How does a binder grip a surface that is both greasy and charged? The site on this target, a RelE/ParE family toxin of a type II toxin-antitoxin system from the Terrabacteria group, is mostly helical and mixes hydrophobic side chains with several acids and an arginine. Covering hydrophobic groups is generally favorable, but taking water away from a charge is costly unless a polar partner replaces it.

Target sequence: MLPKQSSIRYTPAAVDDLDEIFSYISKDNVEQAEKMLDKLDEKIRNIADFPNIGSVLSEDDYNLIQRGYRFIVVSPYLVFYRITLEGIIIYRILHGRRDYLRDLFEMN

The starting binder is a nanobody (VHH) of 116 residues: QLQLVESGGGLVQAGGSMRLSCAASGTVYARYMGWHRQAPGKQRELVAKIESGEITYDDSVKGRFTISRDNTKNTVYLQMNSLKVEDTAVYYCAAELIYETNTLYWGQGTQVTVSS

The predicted pose of the binder on its target:
């Protein structure tokens, strides 16, 4: 039985983001970098099973919501993705300020 | 494109040791890196893998072969000890990237021949 997951694709910018994250953490601890990328990979693949699991970028921006723009938190990173007819596109993976971003999302 | 280059194969006597290396280009981390082998007239089979940080060995090589990985060099190794004639095969490196699901990259293969 083939899996029913949507396909997941990464933009070139998201690939660069992953490489930068790995390089940054590896300067101090390669094992920790490996664990972080494994965690990102696991959480991102879960989006295929549950595309609507992420938060919308702005509840006031109807166009972004209709275009399927969302993100998930894999602390300390934000994974920005879009839901499309062909599947899930990961377009950025950026470091977020933990306290600032947590406060914003928890106030919603 | 990811390119995989194997090295270290050759001829060795039974009971001997050999170390295979596989260098990957253009990536810092792969979800999967592993070694497969194909003996003449047989299907390609898994020997050892590292997948999401977990190591798995085929039962026929447990205790004799060790897979390891140096992500600072994008290289995976296979240390083969106590070699047997039945280990004779072409050994292939394989990898799967986080950002290219369901796509395995393969090296060209390196011949390992174990003589009695």
């Amino acid at each position: 039985m083939l899996p029913k997951q949507s396909s997941i694709r990464y933009t070139p910018a998201a690939v660069d983001d992953l490489d930068e994250i790995f390089s940054y953490i590896s300067k101090d601890n390669v094992e920790q970098a490996e664990k972080m990328l494994d965690k990102l990979d696991e959480k991102i693949r879960n989006i295929a099973d549950f595309p609507n699991i992420g938060s919308v970028l702005s509840e006031d921006d109807y166009n972004l919501i209709q275009r399927g723009y969302r993100f998930i938190v894999v602390s300390p990173y934000l994974v920005f993705y879009r839901i499309t007819l062909e599947g899930i596109i990961i377009y950025r993976i950026l470091h977020g300020r933990r306290d600032y971003l947590r406060d914003l999302f928890e106030m919603n | 494109q990811l390119q995989l280059v194997e090295s270290g194969g050759g001829l060795v006597q039974a009971g001997g040791s050999m170390r295979l290396s596989c260098a990957a280009s253009g990536t810092v981390y792969a979800r999967y890196m592993g070694w497969h082998r194909q003996a003449p007239g047989k299907q390609r089979e898994l020997v050892a893998k590292i997948e999401s940080g977990e190591i798995t060995y085929d039962d026929s090589v447990k205790g004799r072969f060790t897979i390891s990985r140096d992500n600072t060099k994008n290289t995976v190794y296979l240390q083969m000890n106590s070699l047997k004639v039945e280990d004779t095969a072409v050994y292939y490196c394989a990898a799967e990237l986080i950002y290219e699901t369901n796509t395995l990259y393969w090296g060209q293969g390196t011949q390992v021949t174990v003589s009695s």

All structures and outcomes here come from computation, not from experiment. Numbering runs sequentially along each chain and follows no antibody scheme. Every swap is in the binder, and each mutant is built on and compared with the best design so far, called the incumbent.

## Mutant 1: S52G

Hypothetically, would S52G in CDR2 make this nanobody worse or better at binding?

Result: Worse, by prediction. Binder Ser52 only grazes target Asp38 and Arg45, yet with glycine the complex cannot be modelled reliably. Glycine may loosen the loop, or those light contacts may matter more than they appear to. The starting design remains the incumbent.

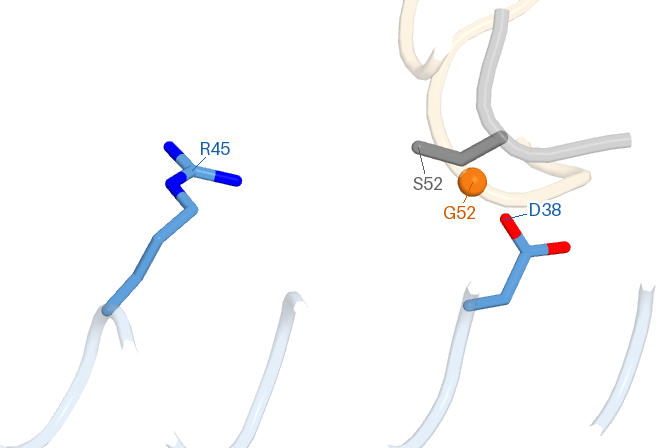
S52G near target Asp38 and Arg45, with the old side chain gray, the new one orange and target residues blue. Here and below, any dashes link polar atoms that lie close in one sampled model; some don't hold up in repeat predictions, and the text doesn't count them.

## Mutant 2: S52G, T56S, L97Y, T101P

Will the target be bound less tightly after S52G and T56S in CDR2, plus L97Y and T101P in CDR3?

Result: Yes, less tightly, the prediction says. Beforehand, binder Ser52 brushes target Asp38 and Arg45, binder Thr101 brushes target Ile8, and the other two positions make no lasting contact. Afterward, the binder's placement is uncertain. S52G is harmful alone, so the other swaps cannot be judged individually. The set is dropped.

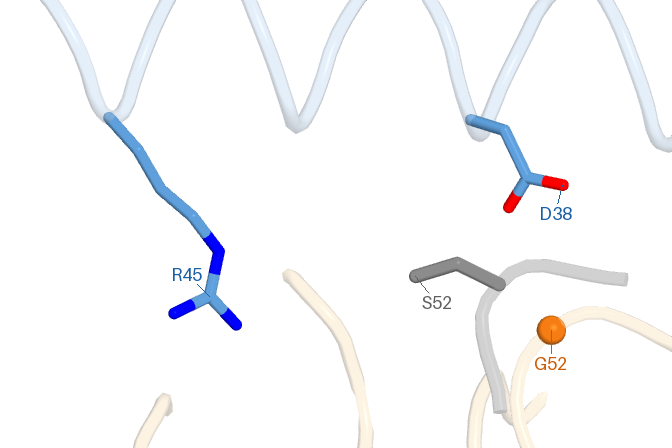
The S52G swap of this mutant, beside target Asp38 and Arg45.

## Mutant 3: V28F, T56S, Y99T, N102G

Do V28F in CDR1, T56S in CDR2, and Y99T and N102G in CDR3 make the association less stable?

Result: No, the modelled association becomes more stable, and this mutant becomes the incumbent. Binder Val28 rests against target Phe22, a contact the larger Phe28 does not keep. Binder Thr99 covers target Tyr10 and Val15 as the tyrosine does, so that contact needs no aromatic ring. Binder positions 56 and 102 have no regular partner before or after.

Binder Tyr29 also shifts, giving up packing against target Glu34 and Asp38 and its hydrogen bond to Asp38. It now lies against target Asp19 and hydrogen-bonds there. No single swap can be credited with the gain.

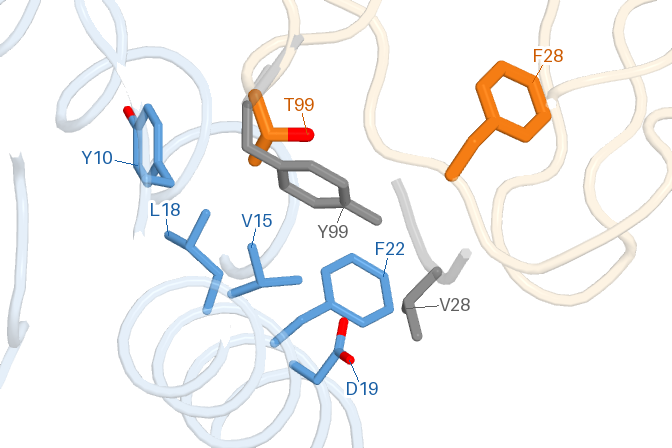
Y99T and V28F with target Tyr10, Val15, Leu18, Asp19 and Phe22.

## Mutant 4: T101V

Is T101V in CDR3 a neutral change as far as binding goes?

Result: No, it is predicted to be highly detrimental and is dropped. In the incumbent, binder Thr101 has no persistent contact, whereas Val101 presses against target Arg45. Trading a hydroxyl for a methyl may crowd that charge without offering a polar partner. An added contact is not necessarily a gain.

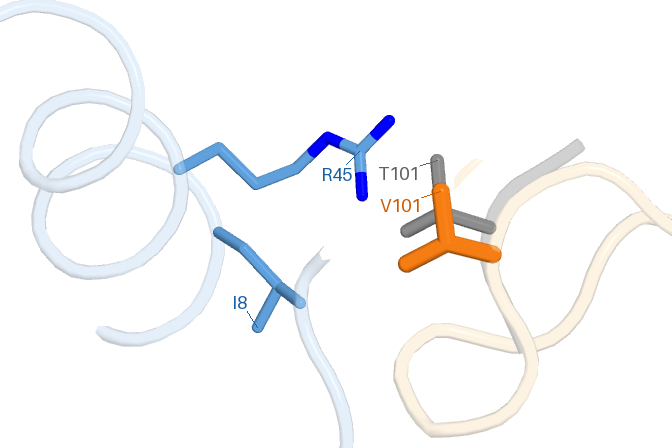
T101V with target Ile8 and Arg45.

## Mutant 5: T99I

Would you keep the CDR3 variant T99I or drop it?

Result: Drop it; predicted binding suffers greatly. Binder Thr99 sits against target Tyr10 and Val15, seemingly good company for isoleucine, but the mutant yields no dependable complex. Both tyrosine and threonine can make this contact and both carry a hydroxyl, so some polarity may help, although no hydrogen bond to the target supports that idea.

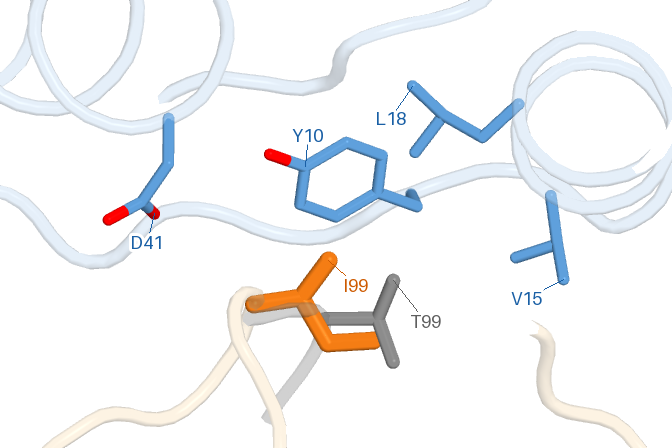
T99I among target Tyr10, Val15, Leu18 and Asp41.

## Mutant 6: T103V

Would T103V in CDR3 make the binder worse or better?

Result: Neither; computed binding is about the same. Binder position 103 makes no sustained contact as threonine or as the similarly shaped valine, so its hydroxyl appears dispensable. The incumbent keeps Thr103.

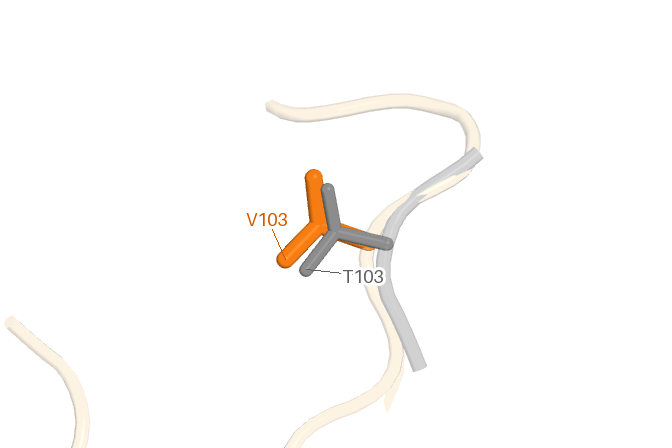
T103V, with no target residue close enough to be drawn.

## Mutant 7: I98H

Will the target be held less tightly after I98H in CDR3?

Result: Yes, far less tightly in the model. Binder Ile98 packs against target Asp41. Histidine might seem a natural partner for an acid, but no trustworthy binding arrangement emerges. Its flat, polar ring may fit poorly in space suited to a branched hydrocarbon. Ile98 stays.

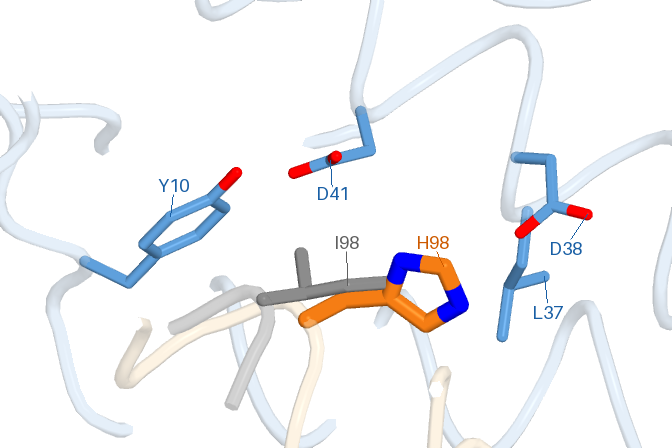
I98H with target Tyr10, Leu37, Asp38 and Asp41.

## Mutant 8: Y29D

Does Y29D in CDR1 make the association less stable?

Result: Yes, it is predicted to be much less stable. Binder Tyr29 lies against target Asp19, Phe22 and Leu37 and hydrogen-bonds to Asp19. With aspartate, the binder cannot be placed with confidence. The swap removes the ring and brings a negative charge toward an acidic surface, and both probably hurt. Tyr29 stays.

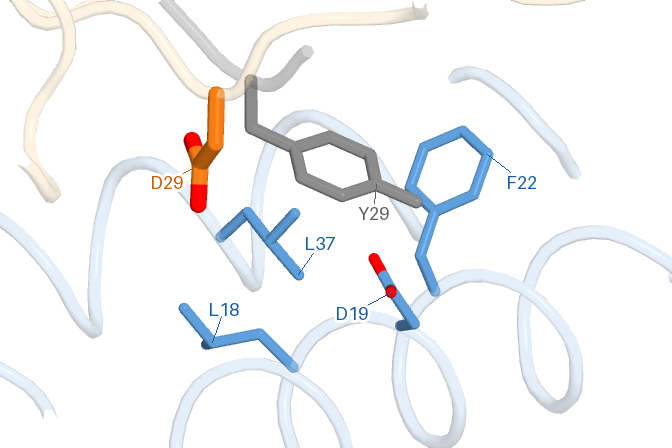
Y29D laid onto the earlier design's pose, with target Leu18, Asp19, Phe22 and Leu37.

## Mutant 9: Y29A, R31K, S52E, G53L

Is it neutral for binding to combine Y29A and R31K in CDR1 with S52E and G53L in CDR2?

Result: No, the computed effect is severely detrimental. Alanine removes the ring and hydroxyl with which binder Tyr29 meets target Asp19, Phe22 and Leu37. Lysine replaces binder Arg31, the salt-bridge partner of target Asp41. Binder Ser52 and Gly53 both skim target Asp38, where added negative charge or bulk could be unwelcome. No clear complex emerges, the blame cannot be divided, and all four swaps are discarded.

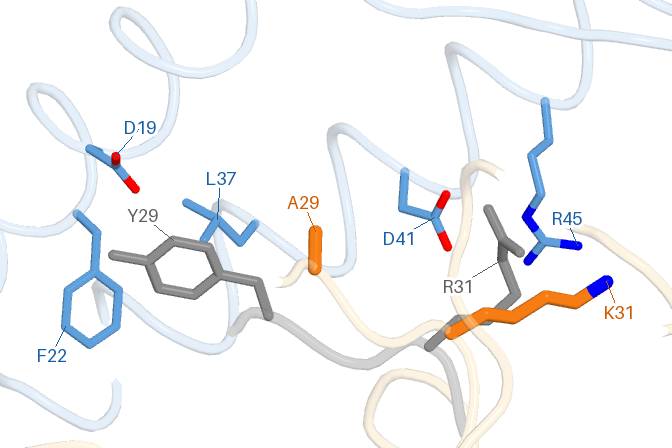
Y29A and R31K laid onto the earlier design's pose, with target Asp19, Phe22, Leu37, Asp41 and Arg45.

## Mutant 10: L104F

Would you keep or drop L104F in CDR3?

Result: Either way; predicted binding hardly shifts. Neither leucine nor phenylalanine at binder position 104 engages the target consistently, which probably explains why the larger ring is tolerated. The incumbent is unchanged.

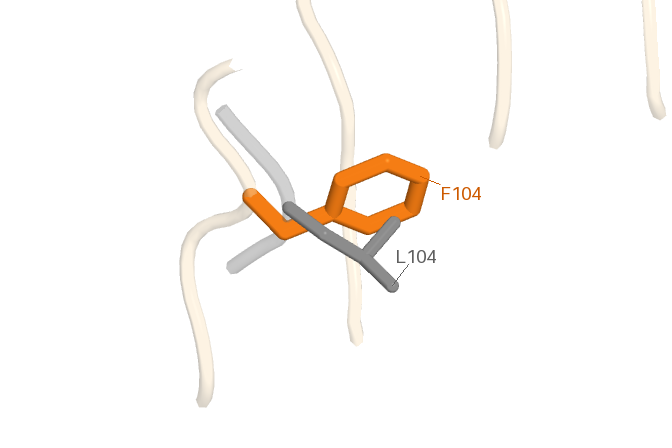
L104F, with no target residue near enough to show.

## Mutant 11: R31K

Hypothetically, would R31K alone make binding worse or better?

Result: Far worse, according to the prediction. Binder Arg31 in CDR1 forms a salt bridge with target Asp41 and lies against target Arg45 despite their like charges. Lysine keeps the charge, yet the binding geometry becomes uncertain. Arginine's flat guanidinium group can donate several hydrogen bonds and stack on another arginine, which may be what this spot requires. Arg31 stays.

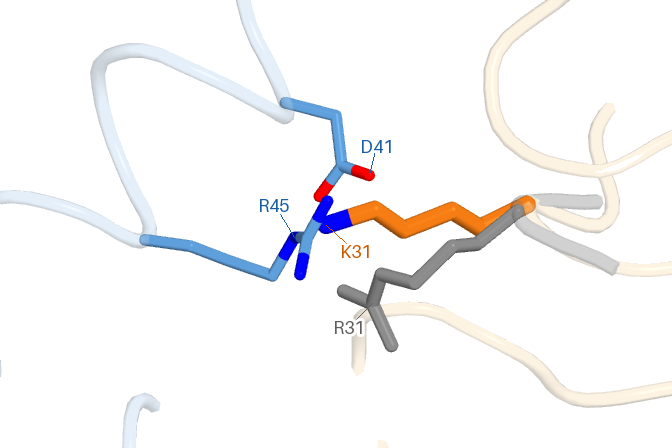
R31K laid onto the earlier design's pose, beside target Asp41 and Arg45.

## Mutant 12: T27L, R31K, S52N, I98L

Will the target be bound less tightly after T27L and R31K in CDR1, S52N in CDR2 and I98L in CDR3?

Result: Yes, binding is expected to be far weaker. In the incumbent, binder Arg31 and Ile98 both meet target Asp41, while binder Thr27 and Ser52 make only glancing contacts, the former with target Asp19 and the latter with target Asp38 and Arg45. The mutant has no reliable placement. R31K alone could account for the loss, so little is learned about its companions. None is carried forward.

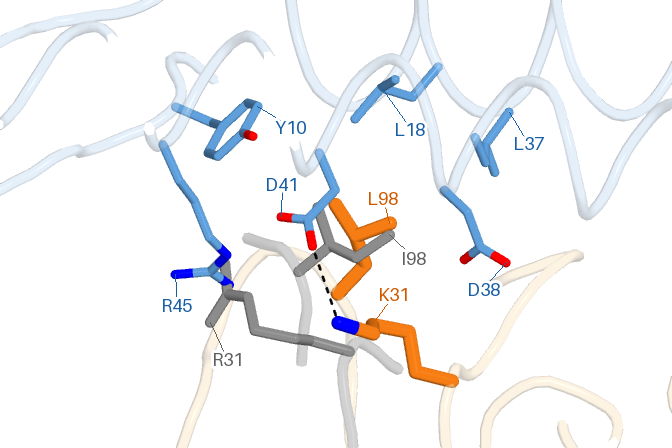
I98L and R31K with target Tyr10, Leu18, Leu37, Asp38, Asp41 and Arg45.

## Mutant 13: R31S

Does R31S in CDR1 destabilize the association?

Result: Yes, the modelled association is far less stable. Serine removes any repulsion between binder Arg31 and target Arg45, but it is short and cannot form a salt bridge with target Asp41. No convincing complex results. Arginine's contacts seem to outweigh the cost of the neighboring charge, and the incumbent stands.

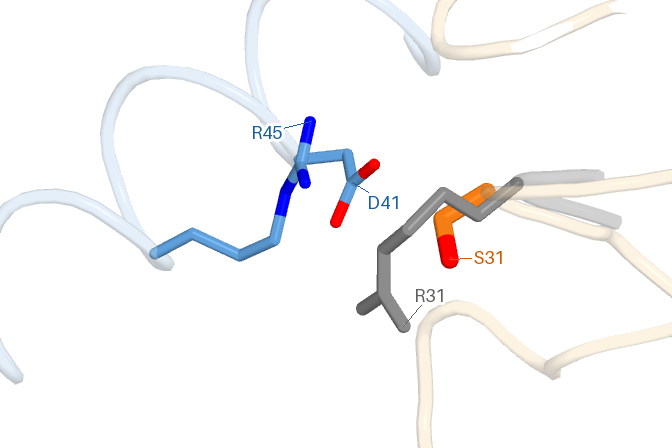
R31S with target Asp41 and Arg45.

## Mutant 14: I98Y

Is I98Y in CDR3 neutral for binding?

Result: No, it is predicted to be very harmful and is dropped. Where binder Ile98 rests on target Asp41, tyrosine leaves the interface unresolved. As with histidine, a ring may be the wrong shape, even one that offers the acid a hydrogen bond.

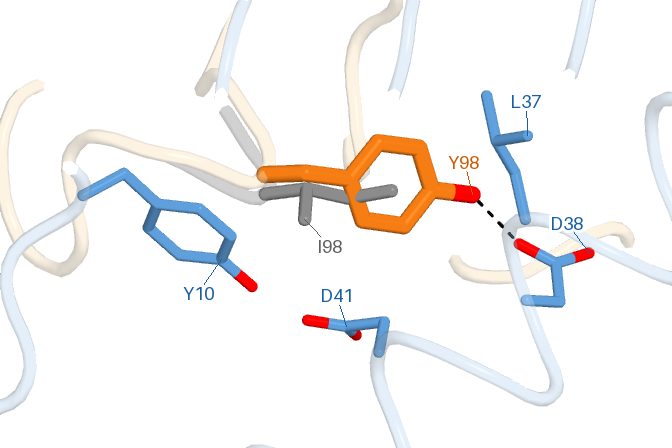
I98Y among target Tyr10, Leu37, Asp38 and Asp41.

## Mutant 15: I98V

Would you keep the CDR3 variant I98V or drop it?

Result: Drop it; computed binding suffers badly. Valine is only one carbon smaller than binder Ile98, yet the packing against target Asp41 gives way to an ill-defined complex. Since two rings and a smaller aliphatic group all fare poorly, this position appears to depend on a close fit.

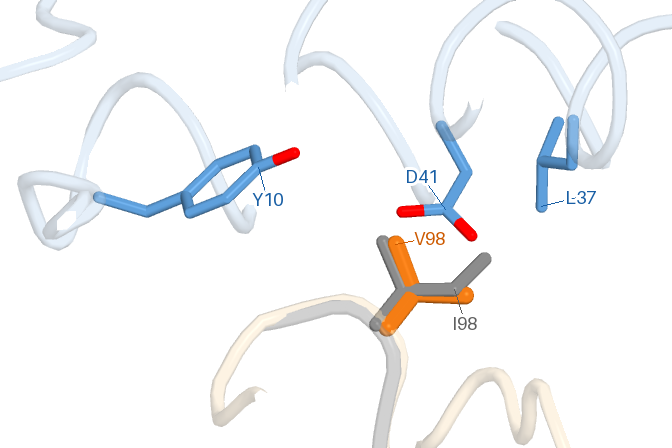
I98V with target Tyr10, Leu37 and Asp41.

## Mutant 16: Y29I

Would Y29I in CDR1 make this a worse or a better binder?

Result: Much worse in the model. Isoleucine is hydrophobic, but it lacks both the broad face that binder Tyr29 presents to target Phe22 and Leu37 and the hydroxyl that bonds to target Asp19. The mutant finds no well-supported position. Together with Y29D, this suggests a need for the ring, the hydroxyl or both. Tyr29 stays.

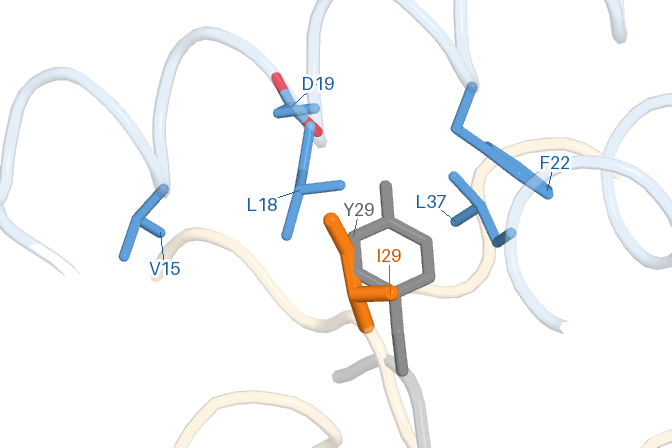
Y29I laid onto the earlier design's pose, with target Val15, Leu18, Asp19, Phe22 and Leu37.

## Mutant 17: L97P

Will the target be bound less tightly after L97P in CDR3?

Result: No, far more tightly by prediction, and this mutant becomes the incumbent. Binder position 97 has no lasting target contact as leucine or proline. The change appears at binder Tyr29, which leaves target Asp19, packs against target Glu34, and hydrogen-bonds to the Glu34 backbone and to target Asp38.

Proline restricts the backbone, so it may hold CDR3 in a shape that seats the neighboring CDR1 better. This is an inference, and the Asp38 bond alone cannot explain the gain, since the starting design has it too.

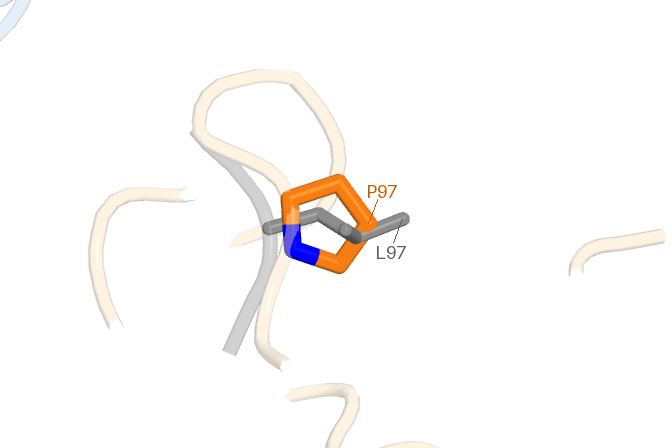
L97P, with no target residue within drawing range.

## What this target wants

The best design overall is mutant 17, which carries V28F, T56S, L97P, Y99T and N102G. Its interface is modelled with confidence, and it is predicted to bind far better than the start.

Final sequence: QLQLVESGGGLVQAGGSMRLSCAASGTFYARYMGWHRQAPGKQRELVAKIESGEISYDDSVKGRFTISRDNTKNTVYLQMNSLKVEDTAVYYCAAEPITETGTLYWGQGTQVTVSS

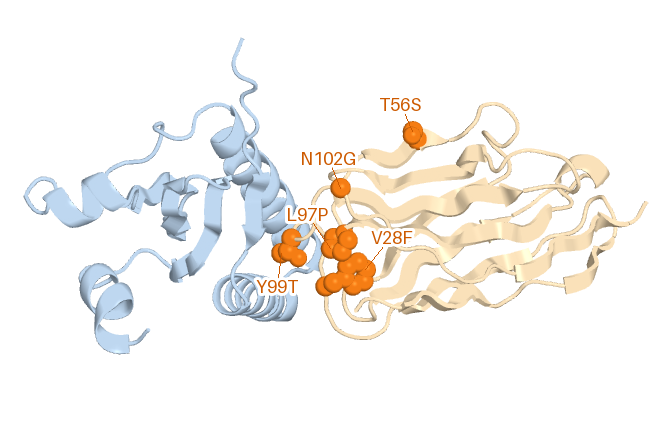
The whole final complex, with the target pale blue, the binder pale orange and side chains that differ from the start as orange spheres.

The predictions favor an interface carried by binder Tyr29, Arg31 and Ile98. Tyrosine suits the site's mixed chemistry, packing against target Phe22, Glu34, Leu37 and Asp38 while also forming hydrogen bonds. Arginine pairs with target Asp41 and lies against target Arg45, a role lysine does not fill. Isoleucine supplies a branched hydrocarbon fitted against target Leu37 and Asp41.

Around them, the small, polar binder Thr99 covers target Tyr10 and Val15, and binder Pro97 seems to help indirectly through loop shape. The framework adds contacts that no swap tests: binder Arg69 forms a salt bridge with target Glu34, binder Asn71 hydrogen-bonds to that acid and touches target Phe22, and binder Thr72 rests on target Val30.

The predictions disfavor every replacement tried at binder positions 29, 31 and 98, even conservative ones, along with glycine at 52, isoleucine at 99 and valine at 101. They are indifferent to the hydrophobic swaps tried at 103 and 104. Overall, they favor preserving the shape and polar groups of the central side chains and seeking gains in the loop residues that support them.